User: A methionine, one of a pair on the same strand, lies in the middle of this site on the citrate lyase acyl carrier protein of Lactiplantibacillus plantarum. How does a nanobody fit against it?

Target: MEIKTTAVAGTLESSDIQIMLMAGDNGIQIDLESDVIKQFGAQIKHVITTTLQQLNIDNVKVRAVDKGALDCVIKARTITAAQRALETTTPAWEVL

Starting nanobody: QVQLVESGGGLVQAGGSLRLSCAASGFTYPIDYWHWYRQAPGKEREWVAAISVRSGSTHYADSVKGRFTISRDNAKNTVYLQMNSLKPEDTAVYYCNVVVFISEDEPDQYWGQGTQVTVSA

Here is the predicted structure of the unmutated complex.
Amino acid sequence: MEIKTTAVAGTLESSDIQIMLMAGDNGIQIDLESDVIKQFGAQIKHVITTTLQQLNIDNVKVRAVDKGALDCVIKARTITAAQRALETTTPAWEVL
Amino acid sequence: QVQLVESGGGLVQAGGSLRLSCAASGFTYPIDYWHWYRQAPGKEREWVAAISVRSGSTHYADSVKGRFTISRDNAKNTVYLQMNSLKPEDTAVYYCNVVVFISEDEPDQYWGQGTQVTVSA
Repeated sequence: MEIKTTAVAGTLESSDIQIMLMAGDNGIQIDLESDVIKQFGAQIKHVITTTLQQLNIDNVKVRAVDKGALDCVIKARTITAAQRALETTTPAWEVL
Repeated sequence: QVQLVESGGGLVQAGGSLRLSCAASGFTYPIDYWHWYRQAPGKEREWVAAISVRSGSTHYADSVKGRFTISRDNAKNTVYLQMNSLKPEDTAVYYCNVVVFISEDEPDQYWGQGTQVTVSA
């Protein structure tokens, strides 16, 4: 799947995560900001990476700003950002 | 207010070179990323190259790696795409795209109107 535009989903509100996807090279590259990065940074990156791989996105630059999002929120925001970046309305229910 | 103006497109023979420019004006916040995209007739828009303003890192689609070089001139607020060893499959409208981080809700993104590149066999 090819990124056609930069796209964002989520907010910087408490218990949310803002996920930005941009075109890039060298696989899935994540720049994560989180107050809990030492405790949960690897898990947050894992949810984002796994979700993008399930959507068949192999190359993408991710900027993520976490404000305490649960894994289900992280997954939902990643799917929405991906749909926007692919310029598609096709549901990703097969990934959920 | 905000403008992105691409230039440097044209007709060139295969194996030739072109240099595209994109000049930005009217931005009230620093540009964070410059991108080049292209779209051939009847095809989906595809990403070509990117440069991060802060780090200077450059990134390329596999189809252009080694042949195209993205660079910037901060004093002129301009990005360039040097295109060497051009092939007919590089024929497309080339679009400048910028990303600016100014909003807590989402970043702003801007597109130029495009410049045509035609590579003849």

Expert: That is the target's M22, with M20 beside it. Numbering is sequential along each chain, with no antibody scheme. Binder Y33 rests on M22 and K61, while CDR3 covers target T5, T6, V8, M20 and R63. The binder's framework reaches target K4, D25 and E87 through salt bridges. Every structure and every verdict on binding here is computed, not measured. Each candidate is compared with the parent sequence, the best so far, and replaces it only by outranking it.

User: What does Y33W/E106L/P107A do to the binder?

Expert: Predicted affinity is much lower. The candidate has no reliable placement on the target. It enlarges the CDR1 ring over M22 and K61 and alters two CDR3 residues that lie against target V8, so no single change can be blamed.

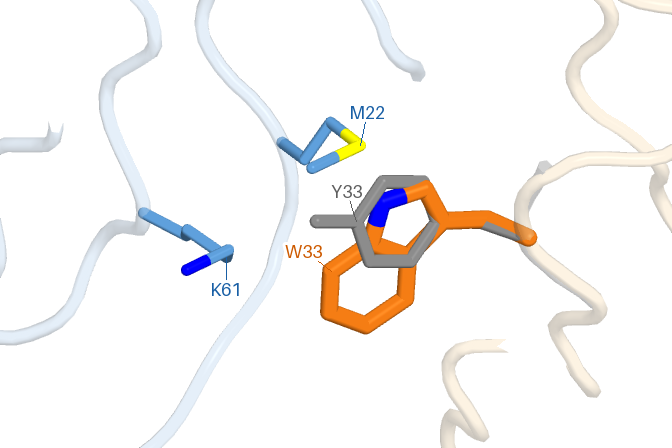
Y33W laid onto the parent's pose near M22 and K61, with the old side chain gray, the new one orange and target residues blue. Here and below, any dashes link polar atoms that lie close in one sampled model; the text follows the consensus of the predictions, so the two can differ.

User: And D105T, in CDR3?

Expert: It is predicted to improve binding. The aspartate only grazes target Q18, whereas threonine rests against target L12 and hydrogen-bonds to Q18 through its backbone. A neutral, methyl-bearing side chain probably suits a leucine neighbor better than a charge does. Although binder E46 now sits near the like-charged target E2, D105T enters the parent sequence.

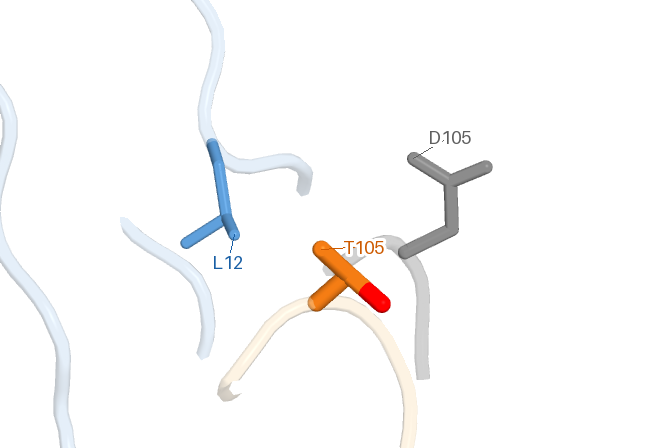
D105T near target L12, with the old binder laid onto the new pose.

User: How does F101Y fare?

Expert: It is a far poorer predicted binder. In CDR3, F101 lies against target M20 and R63, and with tyrosine there the complex cannot be modelled with confidence. The only addition is a hydroxyl, which suggests little room or no polar partner at the ring's tip.

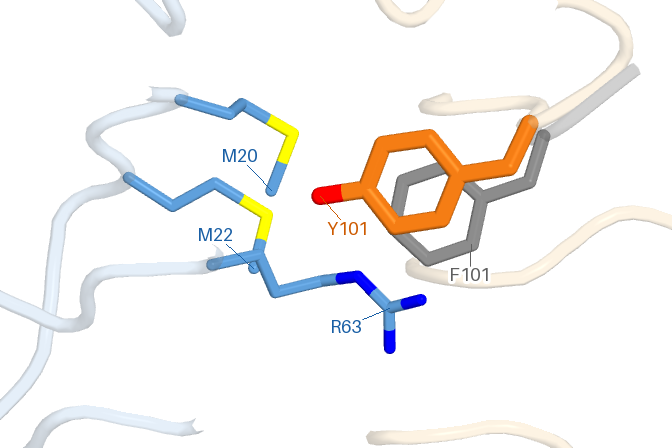
F101Y laid onto the parent's pose, with target M20, M22 and R63.

User: What about Y33H?

Expert: Predicted affinity is higher. In this parent, Y33 leans only on target M22. Histidine keeps that contact and adds a hydrogen bond to target K61, plausibly because a ring nitrogen can accept one from lysine. Binder T105 also reaches target V65. Y33H is carried forward.

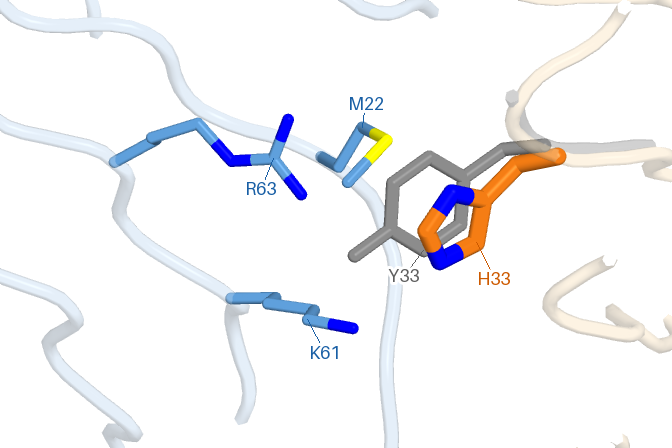
Y33H beside target M22, K61 and R63.

User: What happens with D32N/F101R/Q109I?

Expert: The combination is predicted to impair binding severely, and no trustworthy pose emerges. Binder D32 in CDR1 has no stable partner, but F101R puts a positive charge beside target R63. In CDR3, Q109I removes an amide that hydrogen-bonds to target T5 and the backbone of T6. Either could be costly.

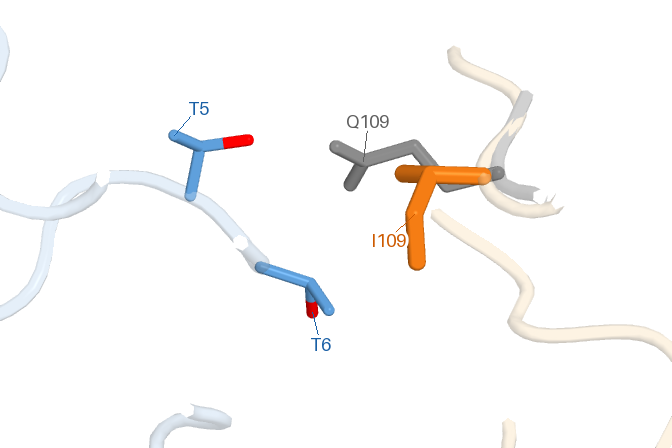
Q109I laid onto the parent's pose near target T5 and T6.

User: And D32Y/V99H/F101L?

Expert: Predicted affinity falls sharply, and the binder's placement becomes uncertain. V99 in CDR3 fits against target T6 and M22, where histidine would be larger and more polar. The ring at 101 disappears too, so the effects cannot be separated.

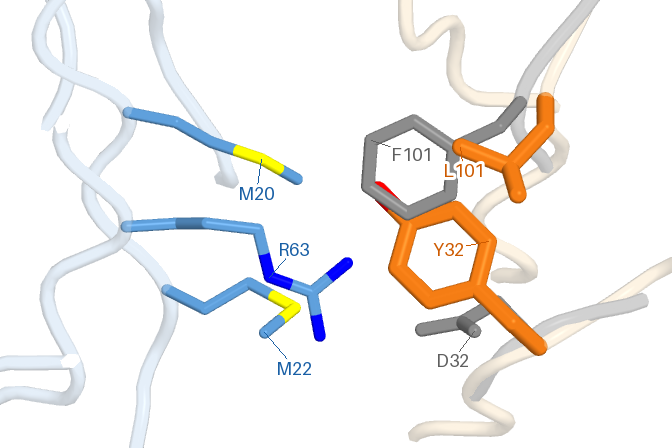
F101L and D32Y laid onto the parent's pose, with target M20, M22 and R63.

User: What comes of D32F/H59Y/V99A?

Expert: This is a much poorer predicted binder, with no dependable pose. H59Y replaces a CDR2 histidine that hydrogen-bonds to target D25, while V99A trims the side chain touching T6 and M22. Both are plausible causes, and D32F cannot be excluded.

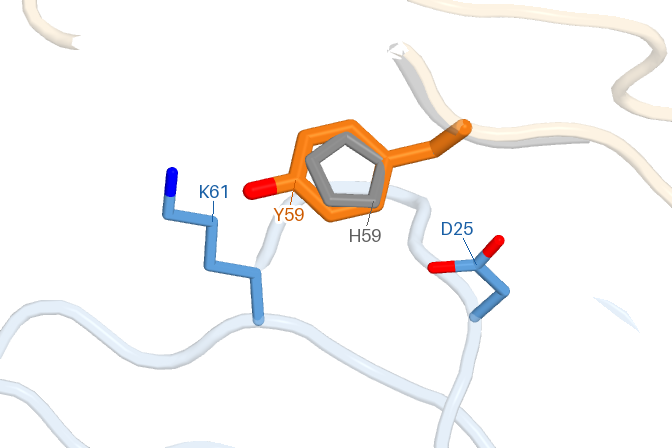
H59Y laid onto the parent's pose near target D25 and K61.

User: What does F101L do alone?

Expert: It is predicted to impair binding greatly, leaving no convincing complex. Leucine is hydrophobic, but it lacks the flat face that phenylalanine offers target M20 and R63. Together with the tyrosine result, this suggests the spot needs an aromatic ring of closely matched size and polarity.

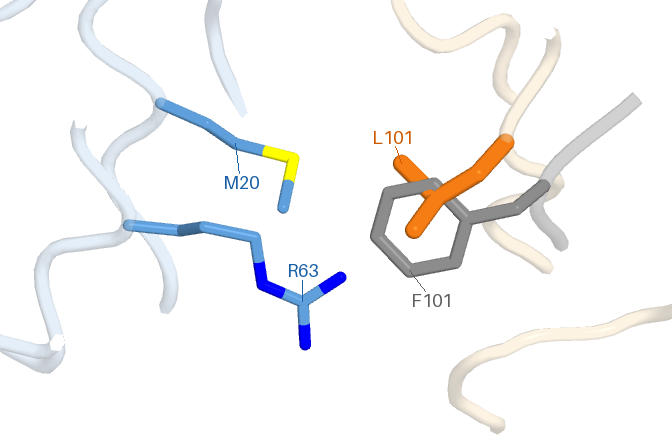
F101L beside target M20 and R63.

User: How about P107V?

Expert: Predicted affinity is far lower. The CDR3 proline touches target V8 and M20, while valine keeps only M20. Proline also restricts the backbone, so the change may loosen the loop as well as uncover V8.

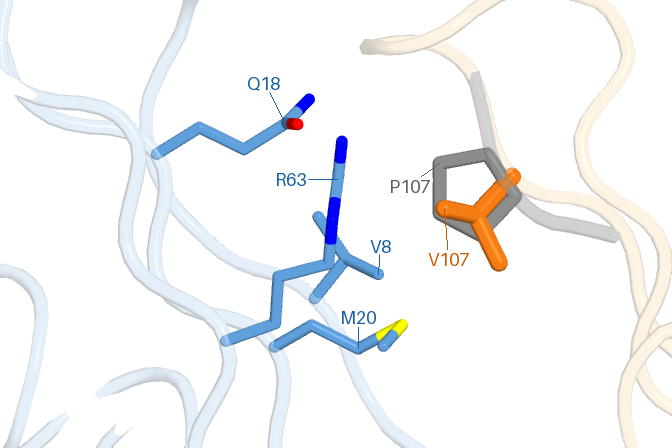
P107V with target V8, Q18, M20 and R63.

User: And D32Y/V99F/F101I?

Expert: The candidate is a far poorer predicted binder and finds no reliable pose. Phenylalanine at 99 may crowd target T6 and M22, while isoleucine at 101 removes the ring from M20 and R63. Moving the aromatic group evidently does not compensate here, though each change's share is unknown.

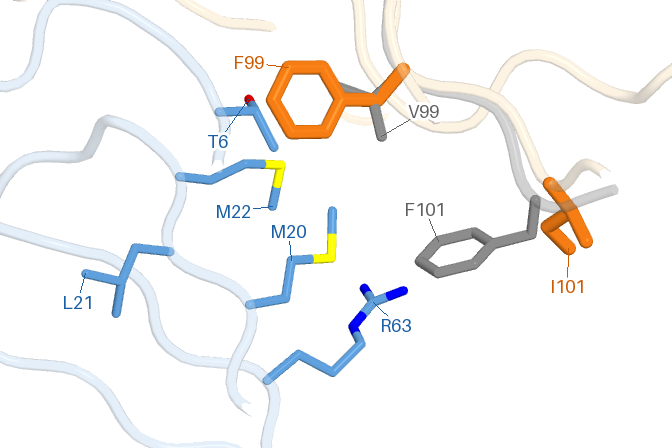
F101I and V99F laid onto the parent's pose, with target T6, M20, M22 and R63.

User: What does H33Y/S52D/E104R do?

Expert: Together they are predicted to improve binding. The restored tyrosine keeps target M22 but gives up the hydrogen bond to K61, and binder T105 loses target V65. Position 52 in CDR2 has no lasting contact before or after. In CDR3, E104 sits close to the target's own E33, and arginine removes that like-charge pairing without gaining a steady partner. Relief of repulsion is a reasonable explanation, but nothing isolates it. All three changes join the parent sequence.

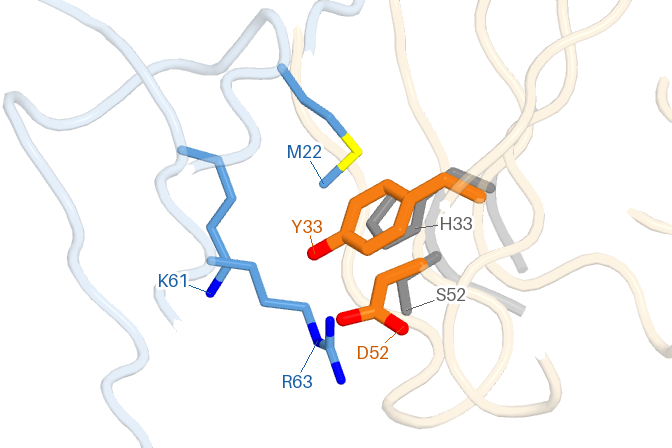
H33Y and S52D with target M22, K61 and R63.

User: What about H35N, in CDR1?

Expert: Predicted affinity is much lower. Histidine lightly brushes target T6, M22 and A23, and asparagine brushes only T6 and A23. Binder Y37 loses target T5, and binder R54 approaches the like-charged R63. New links form, from binder Y33 to the A23 backbone and from D52 to K61, but do not compensate. The histidine may help position its neighbors.

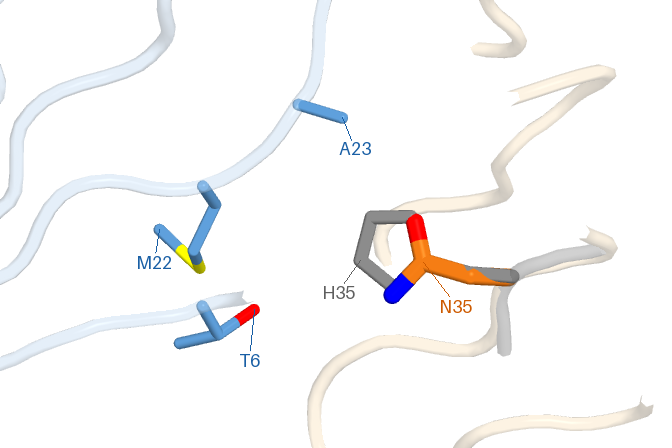
H35N near target T6, M22 and A23.

User: How does V53A/R54K/P107V compare?

Expert: It is a poorer predicted binder. Neither CDR2 position holds a steady contact, before or after. P107 touches target V8, Q18 and M20 in this parent, and valine again keeps only M20, though binder H35 settles against M22. This fits the earlier P107V result, but the other changes may contribute.

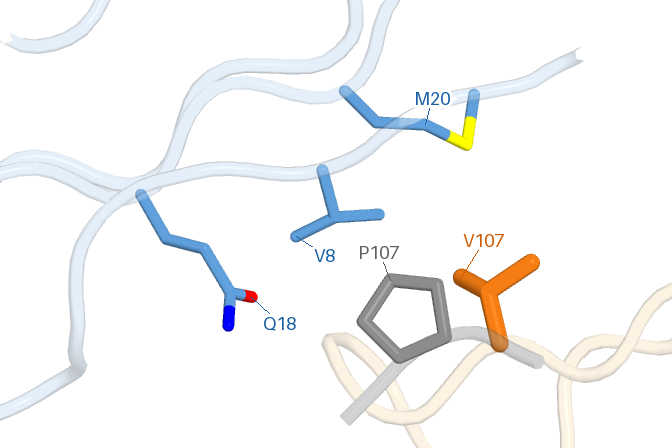
P107V beside target V8, Q18 and M20.

User: And H59F?

Expert: It is predicted to impair binding markedly. Phenylalanine still touches target D25 and also reaches K61, and binder K65 rests more closely on D25. However, the histidine's hydrogen bond is gone. The carboxylate appears to need a suitably placed donor more than added nonpolar contact.

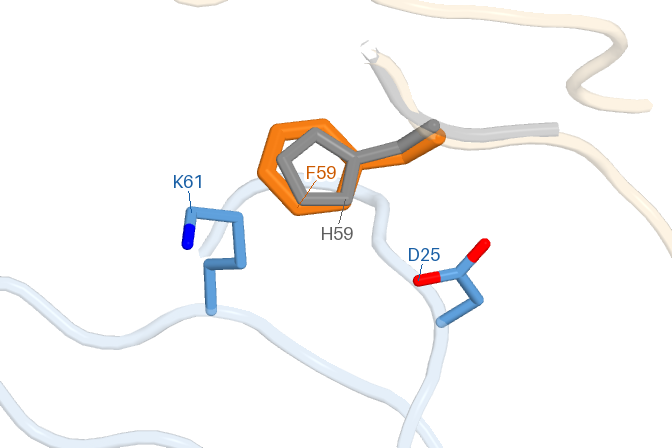
H59F near target D25 and K61.

User: What does R54K do by itself?

Expert: Predicted affinity is lower. Both side chains are positive and neither steadily engages the target, so the contacts do not explain the decline. This does mean that R54K could account for some of the loss in V53A/R54K/P107V.

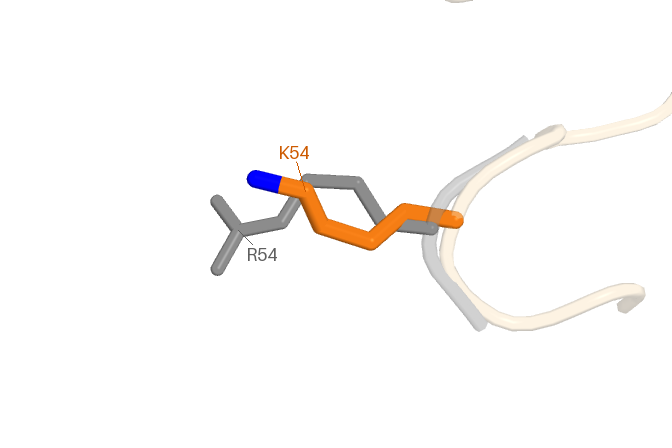
R54K, with no target residue close enough to be drawn.

User: How about Q109H?

Expert: That makes a much poorer predicted binder, without a credible pose. Glutamine lies along target T6 and hydrogen-bonds to its backbone and to T5. Histidine can form hydrogen bonds too, but its shorter, stiffer side chain probably cannot reproduce that geometry.

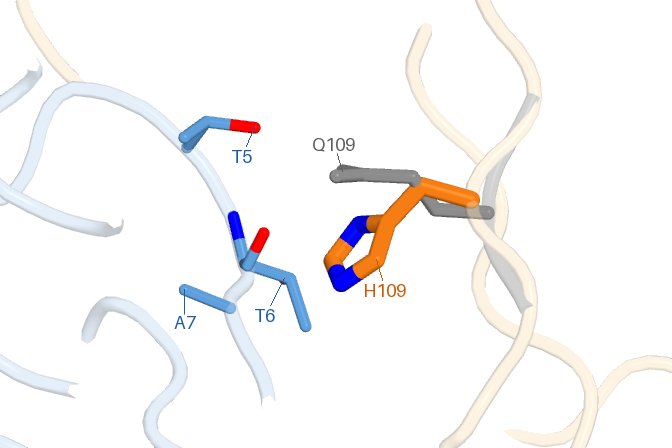
Q109H laid onto the parent's pose, with target T5, T6 and A7.

User: And D52S/I102P/T105N?

Expert: Predicted affinity drops steeply. Asparagine at 105 keeps target L12, reaches V65 and hydrogen-bonds to R63, but the backbone bond to Q18 is lost. The backbone of binder R104 also bonds to R63, and binder E46 moves clear of target E2. Positions 52 and 102 make no stable contact either way. The new proline may reshape CDR3, but the cause is unresolved, and added contacts clearly need not mean a better prediction.

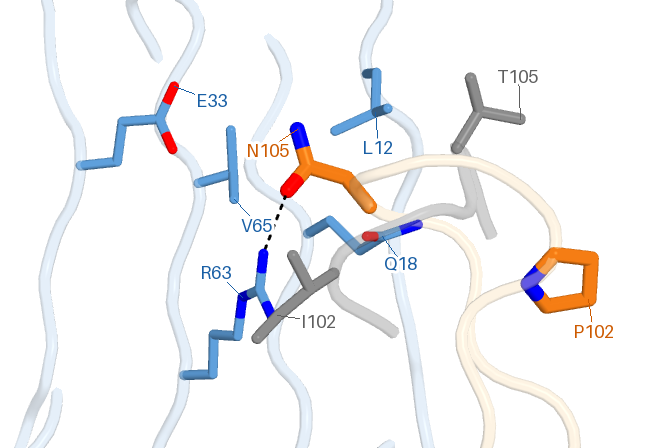
T105N and I102P with target L12, Q18, E33, R63 and V65.

User: What happens with Q109E?

Expert: The change is predicted to impair binding heavily, and the model cannot place the binder confidently. Glutamate has nearly glutamine's shape, but it carries a charge and cannot donate a hydrogen bond. With the histidine result, this suggests that target T5 and T6 need both the reach and the chemistry of the amide.

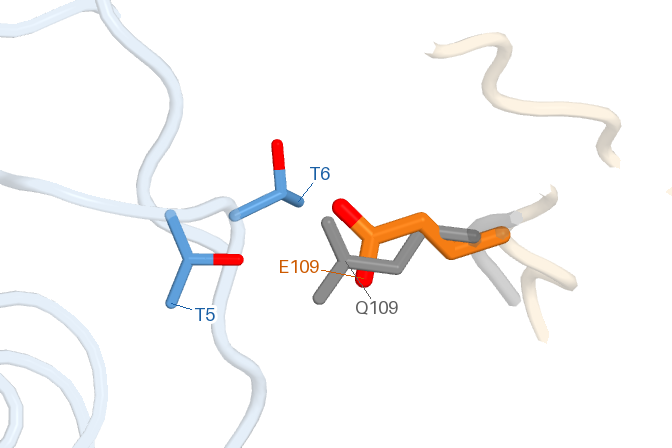
Q109E laid onto the parent's pose near target T5 and T6.

User: Which design comes out best overall?

Expert: The one carrying S52D/E104R/D105T, with position 33 back at tyrosine. It is a far better predicted binder than the start, and its interface is modelled with confidence.

Final nanobody: QVQLVESGGGLVQAGGSLRLSCAASGFTYPIDYWHWYRQAPGKEREWVAAIDVRSGSTHYADSVKGRFTISRDNAKNTVYLQMNSLKPEDTAVYYCNVVVFISRTEPDQYWGQGTQVTVSA

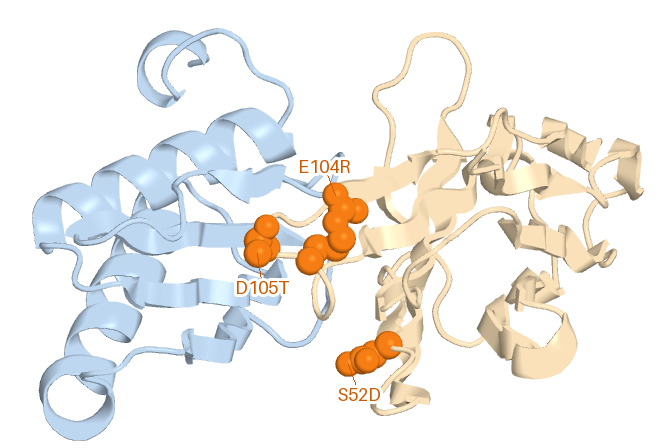
The whole final complex, with the target pale blue, the binder pale orange and side chains that differ from the start as orange spheres.

User: So what does this target want from a binder?

Expert: The predictions favor a close nonpolar fit over its strand residues: binder F101 against target M20, M22 and R63, P107 against V8, Q18 and M20, and a ring at 33 over M22, where histidine and tyrosine both serve. V99 fits against T6 and M22, though it is never varied alone.

Around that center, they favor specific polar partners: binder Q109 for target T5 and T6, and H59 for D25. Binder H35 and R54 are worth keeping despite little direct contact. The framework contacts, including salt bridges from binder E44, R45 and K65 to target K4, E87 and D25, persist but are untested.

At the CDR3 edge, the predictions favor neutral threonine over aspartate at 105, beside target L12, and possibly the removal of negative charge near target E33. They argue against even conservative replacements at binder 101 and 109, against losing the proline at 107, and against trading the hydrogen bond to target D25 for nonpolar bulk.